Shaping an antibody Fv against UPF0102 protein B5E58_01650

The target is B5E58_01650, a UPF0102 family protein from Eubacteriales, and the sequence used here may cover just one domain of it. The binder is an antibody Fv, a pair of heavy-chain and light-chain variable domains.

Target sequence: MENNNIGSFGEDVTERQLLKKGYEILKRNFRKKCGEIDIIAKKDDTIAFVEVKTRINPVMGLPREAVDIRKQKHIKDTAMLYISENQFYDTNFRFDVAEVMILDKNVYFNYIENAFF

Starting design: VH: QVQLQQSGPRLVRPSQTLSLTCAISGDSITAKAVSWSWIRQSPSRGLEWLGRTYYRSRWYNDYAVSVKSRITVNPDTSRNQFTLQLNSVTPEDTALYYCARMPEYTDDGVFNTGNYWGQGTLVTVSS VL: QSALTQPASVSGSPGQSITISCTGTSSDIGKYDDVNWYQQHPDKAPKVLLYEYLIRGSGVSSRFSGSKSGNTASLTISGLQAEDQADYHCSSKADGNYWVFGGGTKLTVL

Modelled complex:
Amino acid sequence: MENNNIGSFGEDVTERQLLKKGYEILKRNFRKKCGEIDIIAKKDDTIAFVEVKTRINPVMGLPREAVDIRKQKHIKDTAMLYISENQFYDTNFRFDVAEVMILDKNVYFNYIENAFF
Amino acid sequence: QVQLQQSGPRLVRPSQTLSLTCAISGDSITAKAVSWSWIRQSPSRGLEWLGRTYYRSRWYNDYAVSVKSRITVNPDTSRNQFTLQLNSVTPEDTALYYCARMPEYTDDGVFNTGNYWGQGTLVTVSS
Amino acid sequence: QSALTQPASVSGSPGQSITISCTGTSSDIGKYDDVNWYQQHPDKAPKVLLYEYLIRGSGVSSRFSGSKSGNTASLTISGLQAEDQADYHCSSKADGNYWVFGGGTKLTVL
């Protein structure tokens, strides 16, 4: 149900933060059979493939969860399809993670460039 | 769940003071990244923001220019509520009055997701 | 007087997309990203649809989206439904650290 999807909220927040940082948003929710990319954004000569992680009232002090290896592979495969479809050559690419935390009704945003390779 | 409950008289005579109270449940009046506003609505003027109070290490108030000389918004932390006082009212102050919790963006990228309104109080200013 | 200009009314048929504009100045919409949209059904308090001009509020359908360019913010409703018939208001932060509202737009679904 769209109304209860905190992932969509996290993507809205991430888009807003990327725009404030000077990014151009190229695509949201780019889906292929091999995987999905939440946000594709560009700044200068770099394209960022962004995974958005949204958490409600996370337990503070526990280790931060990385994007698991299987999901990393799906993201990379999907990114290669995006690159191929749009014929991006001689362009830098990066895989980033945006963390959106909701704690006691407050929203916190953390952006991790080069979260994986 | 955040709820705002309004109370106060619905009929006020010209030249007197309009006083309304907004009680807050489900959140603290000192909450980060929000402010507590009074807004009124009339057929001729639509929605009109009147003023707010908010806590950022101390209490702050901001008031709309149109009412600045007559308005006071006071927080009450012990009762977790805030009040509107509008002095020297005229029939042009007749309106549906709302209190609202409004999200604010902080410099460190923190903001609150909730926008909550009270039920509304129709205040008539008439002899 | 409203500091922000909205059309007084807009209409559309079920399934269509419509856009409501909210035009201010370089002292409000043109300067600040604190722009909100509200939906108000008869005899009810306003309900936030969007804040920060594009972030959907809790429980708001993906049919609602927002954008901002220069001194104008826009609310777009796609796949128009009968229950979308309501008044729509915009607000913005303004110089002097206060909020201003638009005059409101009545949306009719035909």

Numbering runs sequentially along each chain and follows no antibody scheme. The site on the target has two main parts. One is a helical stretch near the N-terminus that includes Phe9, Asp12, Val13, Arg16 and Lys20. The other is the loop residue Lys105 and the strand that follows it, Asn106 to Tyr108. In the starting design, the light chain faces the helix, while the heavy chain lies mainly against the loop and strand.

All structures and outcomes here are computed, not measured, with each substitution judged by how a predictive model rates the resulting interface. Every trial changes the best design so far, called the reference, and is compared with it.

1. Heavy-chain V110Y, in CDR-H3, comes out behind the starting design in the prediction. The original valine rests against Asn106 and Tyr108 on the target's strand. With tyrosine there, the model cannot place the binder reliably, so there are no new contacts to interpret. A large aromatic ring may be too much for a spot that accommodates a compact, branched side chain. Valine stays.

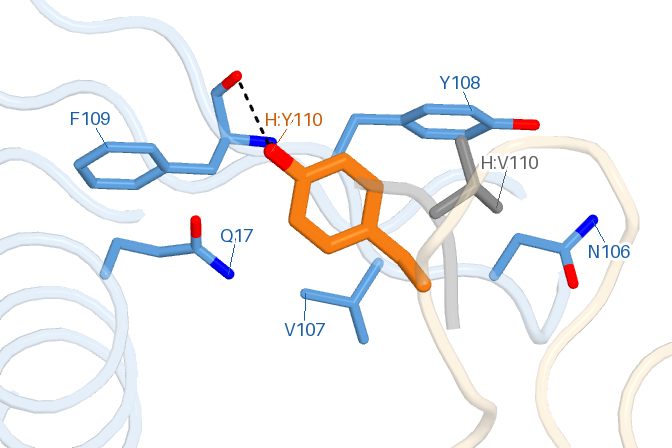
Heavy-chain V110Y, with the old side chain in gray, the new one in orange, and target residues including Asn106, Val107 and Tyr108 in blue. Here and below, any dashes link polar atoms that lie close in one sampled model; the description keeps to bonds found in a majority of the models.

2. Heavy-chain F111K, one position along the loop, also falls behind. Phe111 lies against target Val13 and Val107, spanning helix and strand, and its backbone hydrogen-bonds to the backbone of Val107. The lysine variant yields no trustworthy arrangement of the complex. A likely reason is that these valines offer a nonpolar surface, with nothing to compensate a charged group for leaving water. The substitution is dropped.

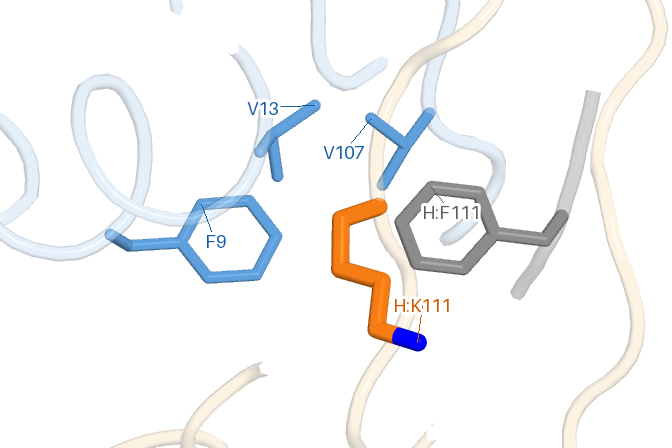
Heavy-chain F111K, overlaid on the earlier design's pose, with target Phe9, Val13 and Val107.

3. With light-chain Y53H, in CDR-L2, the design trails the reference in the prediction. Tyr53 sits against target Arg16, a common pairing because an aromatic ring offers a broad face to arginine's long side chain and flat, charged tip. Histidine is smaller and more polar, and may supply that surface less well, although its modelled position is too uncertain to tell. Tyrosine is kept.

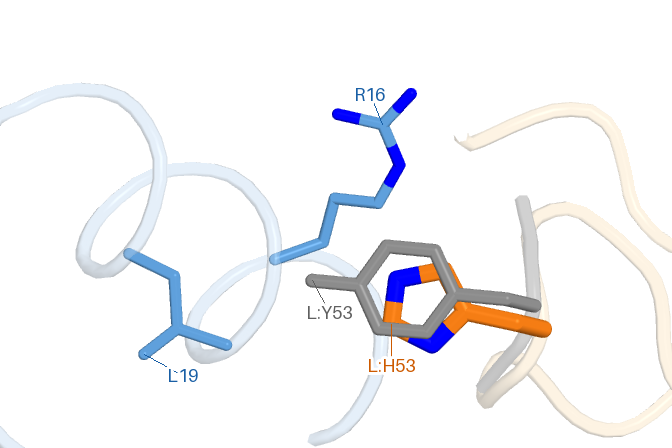
Light-chain Y53H beside target Arg16 and Leu19.

4. The prediction puts light-chain D33W, in CDR-L1, behind the reference. Asp33 touches target Arg16 and forms a salt bridge with it, as does light-chain Glu52. Tryptophan removes a negative charge and adds considerable bulk, and the variant has no dependable pose. Losing the charge pairing is a plausible cause, and aspartate remains.

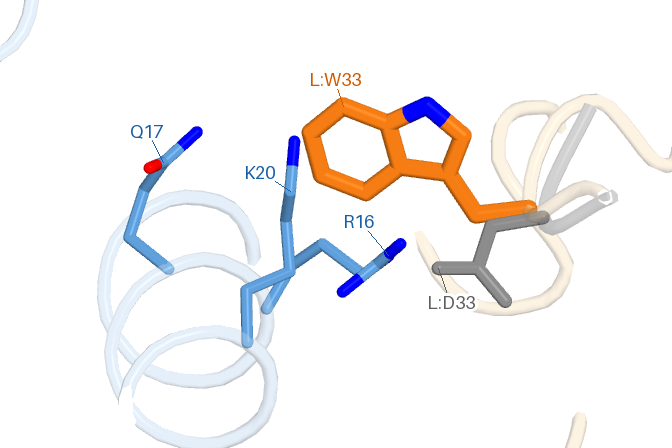
Light-chain D33W, overlaid on the earlier design's pose, with target Arg16, Gln17 and Lys20.

5. Light-chain I55D, in CDR-L2, comes out behind as well. Ile55 nestles among target Phe9, Asp12, Val13 and Arg16, which line one face of the helix. The model settles on no clear placement for the variant. Aspartate would take away nonpolar surface and bring a negative charge near target Asp12, and either could be costly. The starting design is still the reference.

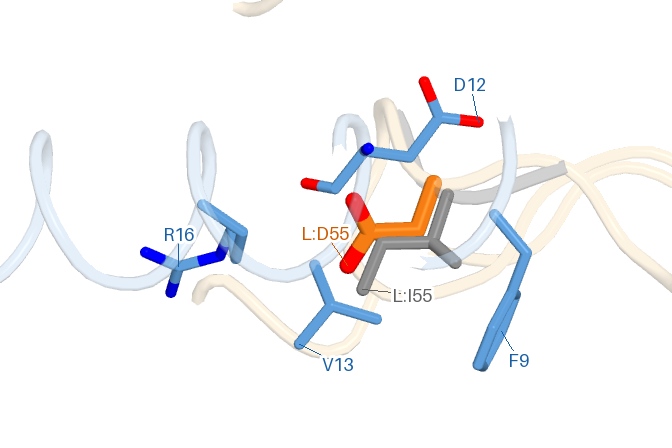
Light-chain I55D, overlaid on the earlier design's pose, with target Phe9, Asp12, Val13 and Arg16.

6. Heavy-chain A33Y, in CDR-H1, comes out far ahead in the prediction. Alanine only grazes target Asn106, whereas tyrosine reaches far enough to lie against it. The ring probably fills space that the methyl group leaves empty, extending the interface along the strand. Elsewhere, heavy-chain Asn112 loses its hydrogen bond to the backbone of target Lys105, yet the overall gain is large. This variant becomes the reference.

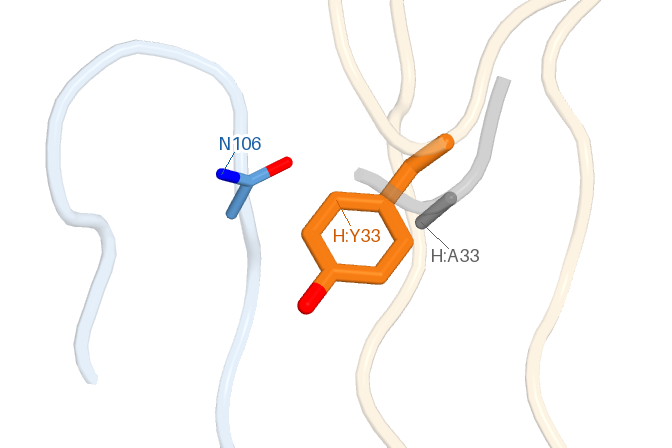
Heavy-chain A33Y next to target Asn106.

7. Heavy-chain N112S, in CDR-H3, moves ahead of the new reference. Asn112 leans on target Lys105 and hydrogen-bonds to Asn106. Serine gives up those contacts but restores the hydrogen bond to the Lys105 backbone, and heavy-chain Asp27 now settles against Lys105 too. The shorter polar side chain may fit the spacing to that backbone better once heavy-chain Tyr33 is present. N112S is carried forward with A33Y.

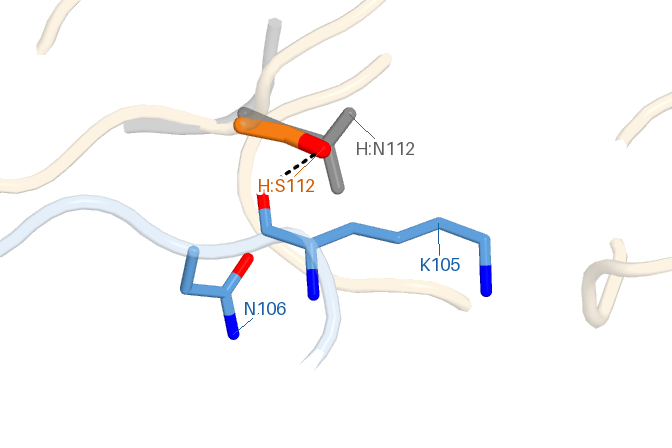
Heavy-chain N112S with target Lys105 and Asn106.

8. Heavy-chain F111V lands behind in the prediction. Valine keeps both the backbone hydrogen bond and the packing with target Val107, but it no longer reaches Val13 on the helix. Being nonpolar is evidently not enough here. Valine is short and branches close to the backbone, so it may fill the space between helix and strand poorly. Phenylalanine stays.

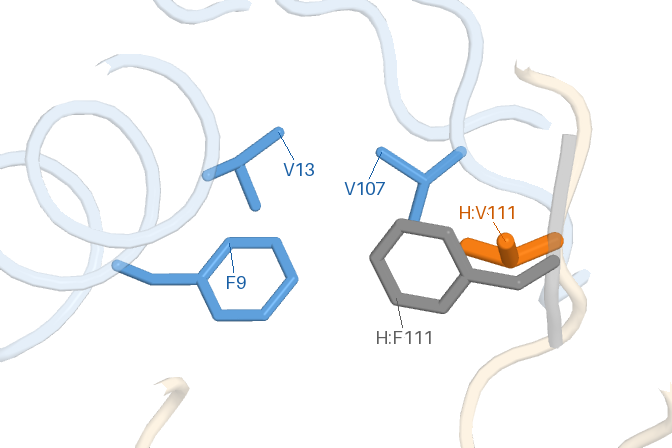
Heavy-chain F111V with target Phe9, Val13 and Val107.

9. Light-chain D33W, now tried alongside heavy-chain Tyr33 and Ser112, again comes out behind. This time the contacts can be read: tryptophan spreads across target Arg16, Leu19 and Lys20, and heavy-chain Asp107 gains a salt bridge to Lys20. However, the salt bridge from light-chain Asp33 to Arg16 is gone, and light-chain Tyr53 loses its contact with the same arginine. The added surface seems not to repay the disturbance around Arg16, and the reference keeps its aspartate.

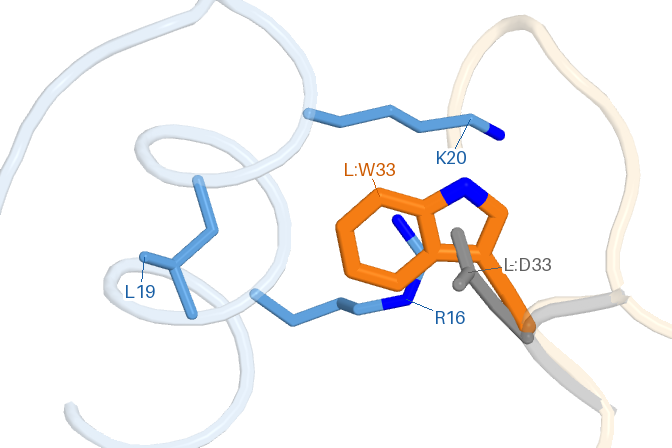
Light-chain D33W with target Arg16, Leu19 and Lys20.

10. Heavy-chain F111L finishes about level with the reference. Leucine preserves the backbone hydrogen bond to target Val107, though it shows no steady packing against Val13 or Val107. Since leucine and valine both lose Val13 and only valine falls behind, that contact alone cannot explain trial 8. Taken with the lysine result, this suggests a preference for a fairly large nonpolar side chain that need not be aromatic. With no gain from the change, heavy-chain Phe111 is retained.

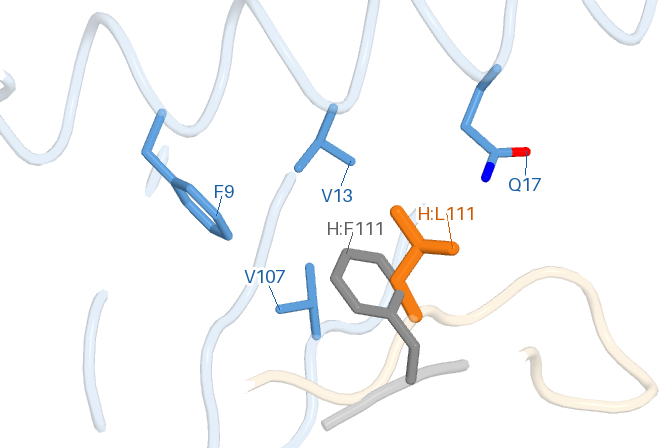
Heavy-chain F111L with target Phe9, Val13, Gln17 and Val107.

11. Light-chain Y53N drops far behind in the prediction. Where tyrosine lies against target Arg16, asparagine makes no consistent contact with the target, and neighboring light-chain Leu54 loses its contact with target Asp12. Both histidine and asparagine can form hydrogen bonds, yet neither replaces tyrosine. Its broad ring is probably what matters, both for covering the arginine and perhaps for holding CDR-L2 in place. Tyrosine remains.

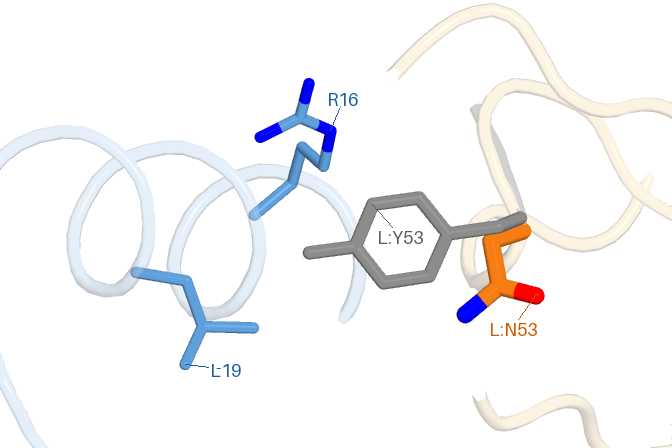
Light-chain Y53N beside target Arg16 and Leu19.

12. Light-chain I55Y also comes out far behind. Isoleucine fits against target Phe9, Asp12, Val13 and Arg16, but the tyrosine variant cannot be positioned with any confidence. The long, rigid ring may be too large for this already close fit against the helix. Added bulk appears to help where there is room, as at heavy-chain position 33, and there may be little room here. The reference is unchanged.

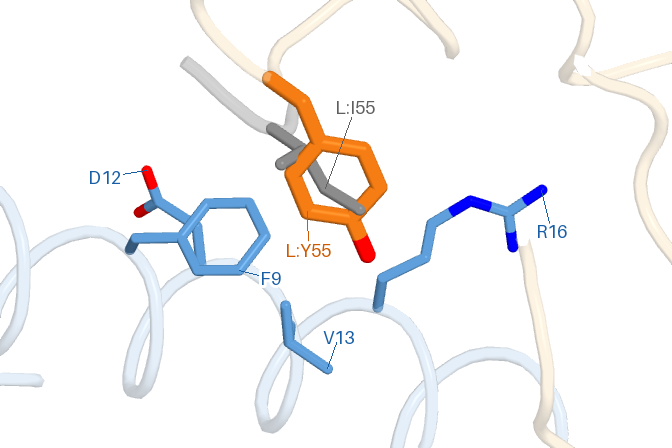
Light-chain I55Y with target Phe9, Asp12, Val13 and Arg16.

13. Light-chain I55V leaves the design behind the reference in the prediction. Valine touches the same target residues as isoleucine, namely Phe9, Asp12, Val13 and Arg16, so the contacts do not account for the difference. With one carbon fewer, it may simply fit less snugly. Isoleucine stays, having outranked a charged, a larger and a smaller replacement.

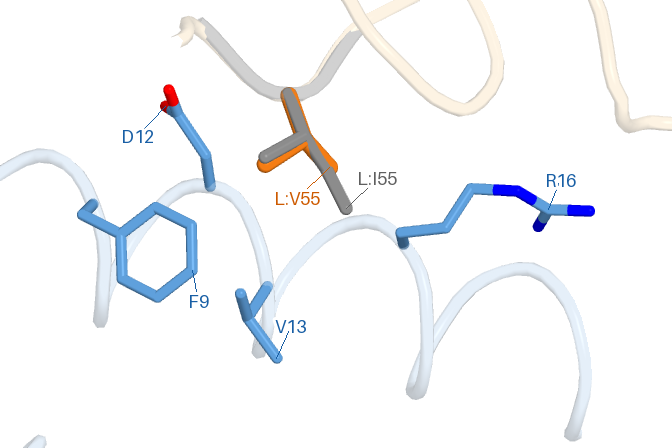
Light-chain I55V with target Phe9, Asp12, Val13 and Arg16.

14. Heavy-chain K32N, in CDR-H1, comes out ahead. Lysine and asparagine alike only brush target Asn106, so direct contacts do not explain the gain. The substitution might help the loop present neighboring heavy-chain Tyr33, or it might help by removing a positive charge from the region facing target Lys105, but both ideas are conjecture. K32N joins the reference.

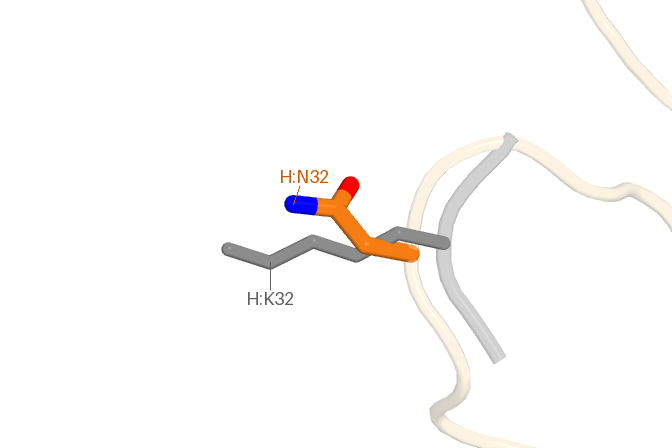
Heavy-chain K32N, with no target residue near enough to be drawn.

15. Heavy-chain R101K, at the base of CDR-H3, falls behind in the prediction. Both side chains are positively charged and make only glancing contact with target Lys105, which leaves the result without a clear explanation at the interface. Arginine's greater capacity for hydrogen bonding may help support the loop from within the antibody. Arginine is kept.

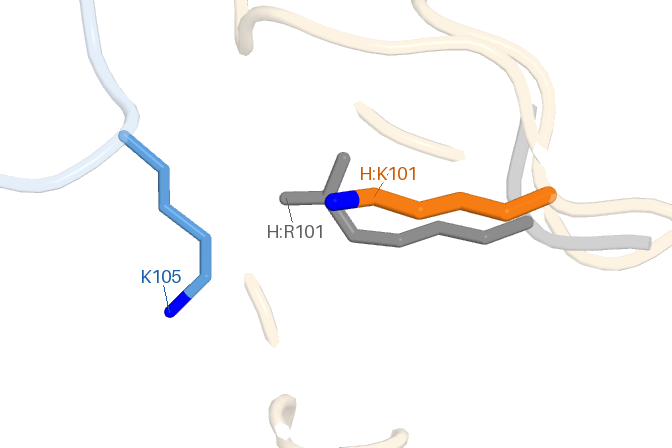
Heavy-chain R101K near target Lys105.

The best design overall is the variant from trial 14, carrying heavy-chain K32N/A33Y/N112S and an unchanged light chain. It comes out far ahead of the starting design in the prediction, and its interface is modelled with confidence.

Final design: VH: QVQLQQSGPRLVRPSQTLSLTCAISGDSITANYVSWSWIRQSPSRGLEWLGRTYYRSRWYNDYAVSVKSRITVNPDTSRNQFTLQLNSVTPEDTALYYCARMPEYTDDGVFSTGNYWGQGTLVTVSS VL: QSALTQPASVSGSPGQSITISCTGTSSDIGKYDDVNWYQQHPDKAPKVLLYEYLIRGSGVSSRFSGSKSGNTASLTISGLQAEDQADYHCSSKADGNYWVFGGGTKLTVL

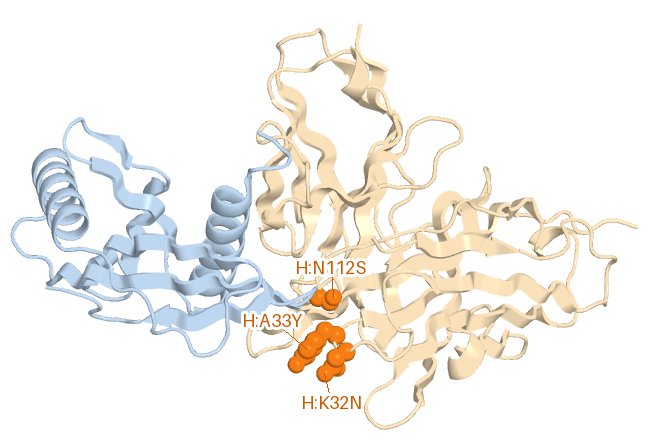
The whole final complex, with the target in pale blue, the binder in pale orange and the side chains of heavy-chain K32N/A33Y/N112S as orange spheres.

On the target's helix, the predictions favor a binder that surrounds Arg16 with acidic and aromatic side chains. Light-chain Asp33 and Glu52 supply salt bridges, and light-chain Tyr53 supplies a broad ring. Beside them, light-chain position 55 needs a closely fitted nonpolar side chain against target Phe9, Asp12, Val13 and Arg16, with isoleucine the best of those tried. Light-chain Arg56 pairs with target Asp12, although it and Glu52 are not varied in these trials.

Along the loop and strand, the predictions favor backbone pairing by CDR-H3, from heavy-chain Phe111 to target Val107 and from heavy-chain Thr113 to target Lys105. The preferred heavy-chain side chains are a compact valine at 110, phenylalanine or leucine at 111, a small hydrogen-bonding serine at 112, and tyrosine at 33 to reach target Asn106. At the margin, heavy-chain Asn32 and Arg101 are each favored over lysine, for reasons the contacts do not reveal.

The changes to avoid, on the same computed evidence, are putting a charge against the nonpolar patch around target Val13, enlarging heavy-chain Val110 or light-chain Ile55 to tyrosine, shrinking heavy-chain Phe111 or light-chain Ile55 to valine, and giving up the acidic or aromatic partners of target Arg16, even in exchange for wider contact nearby.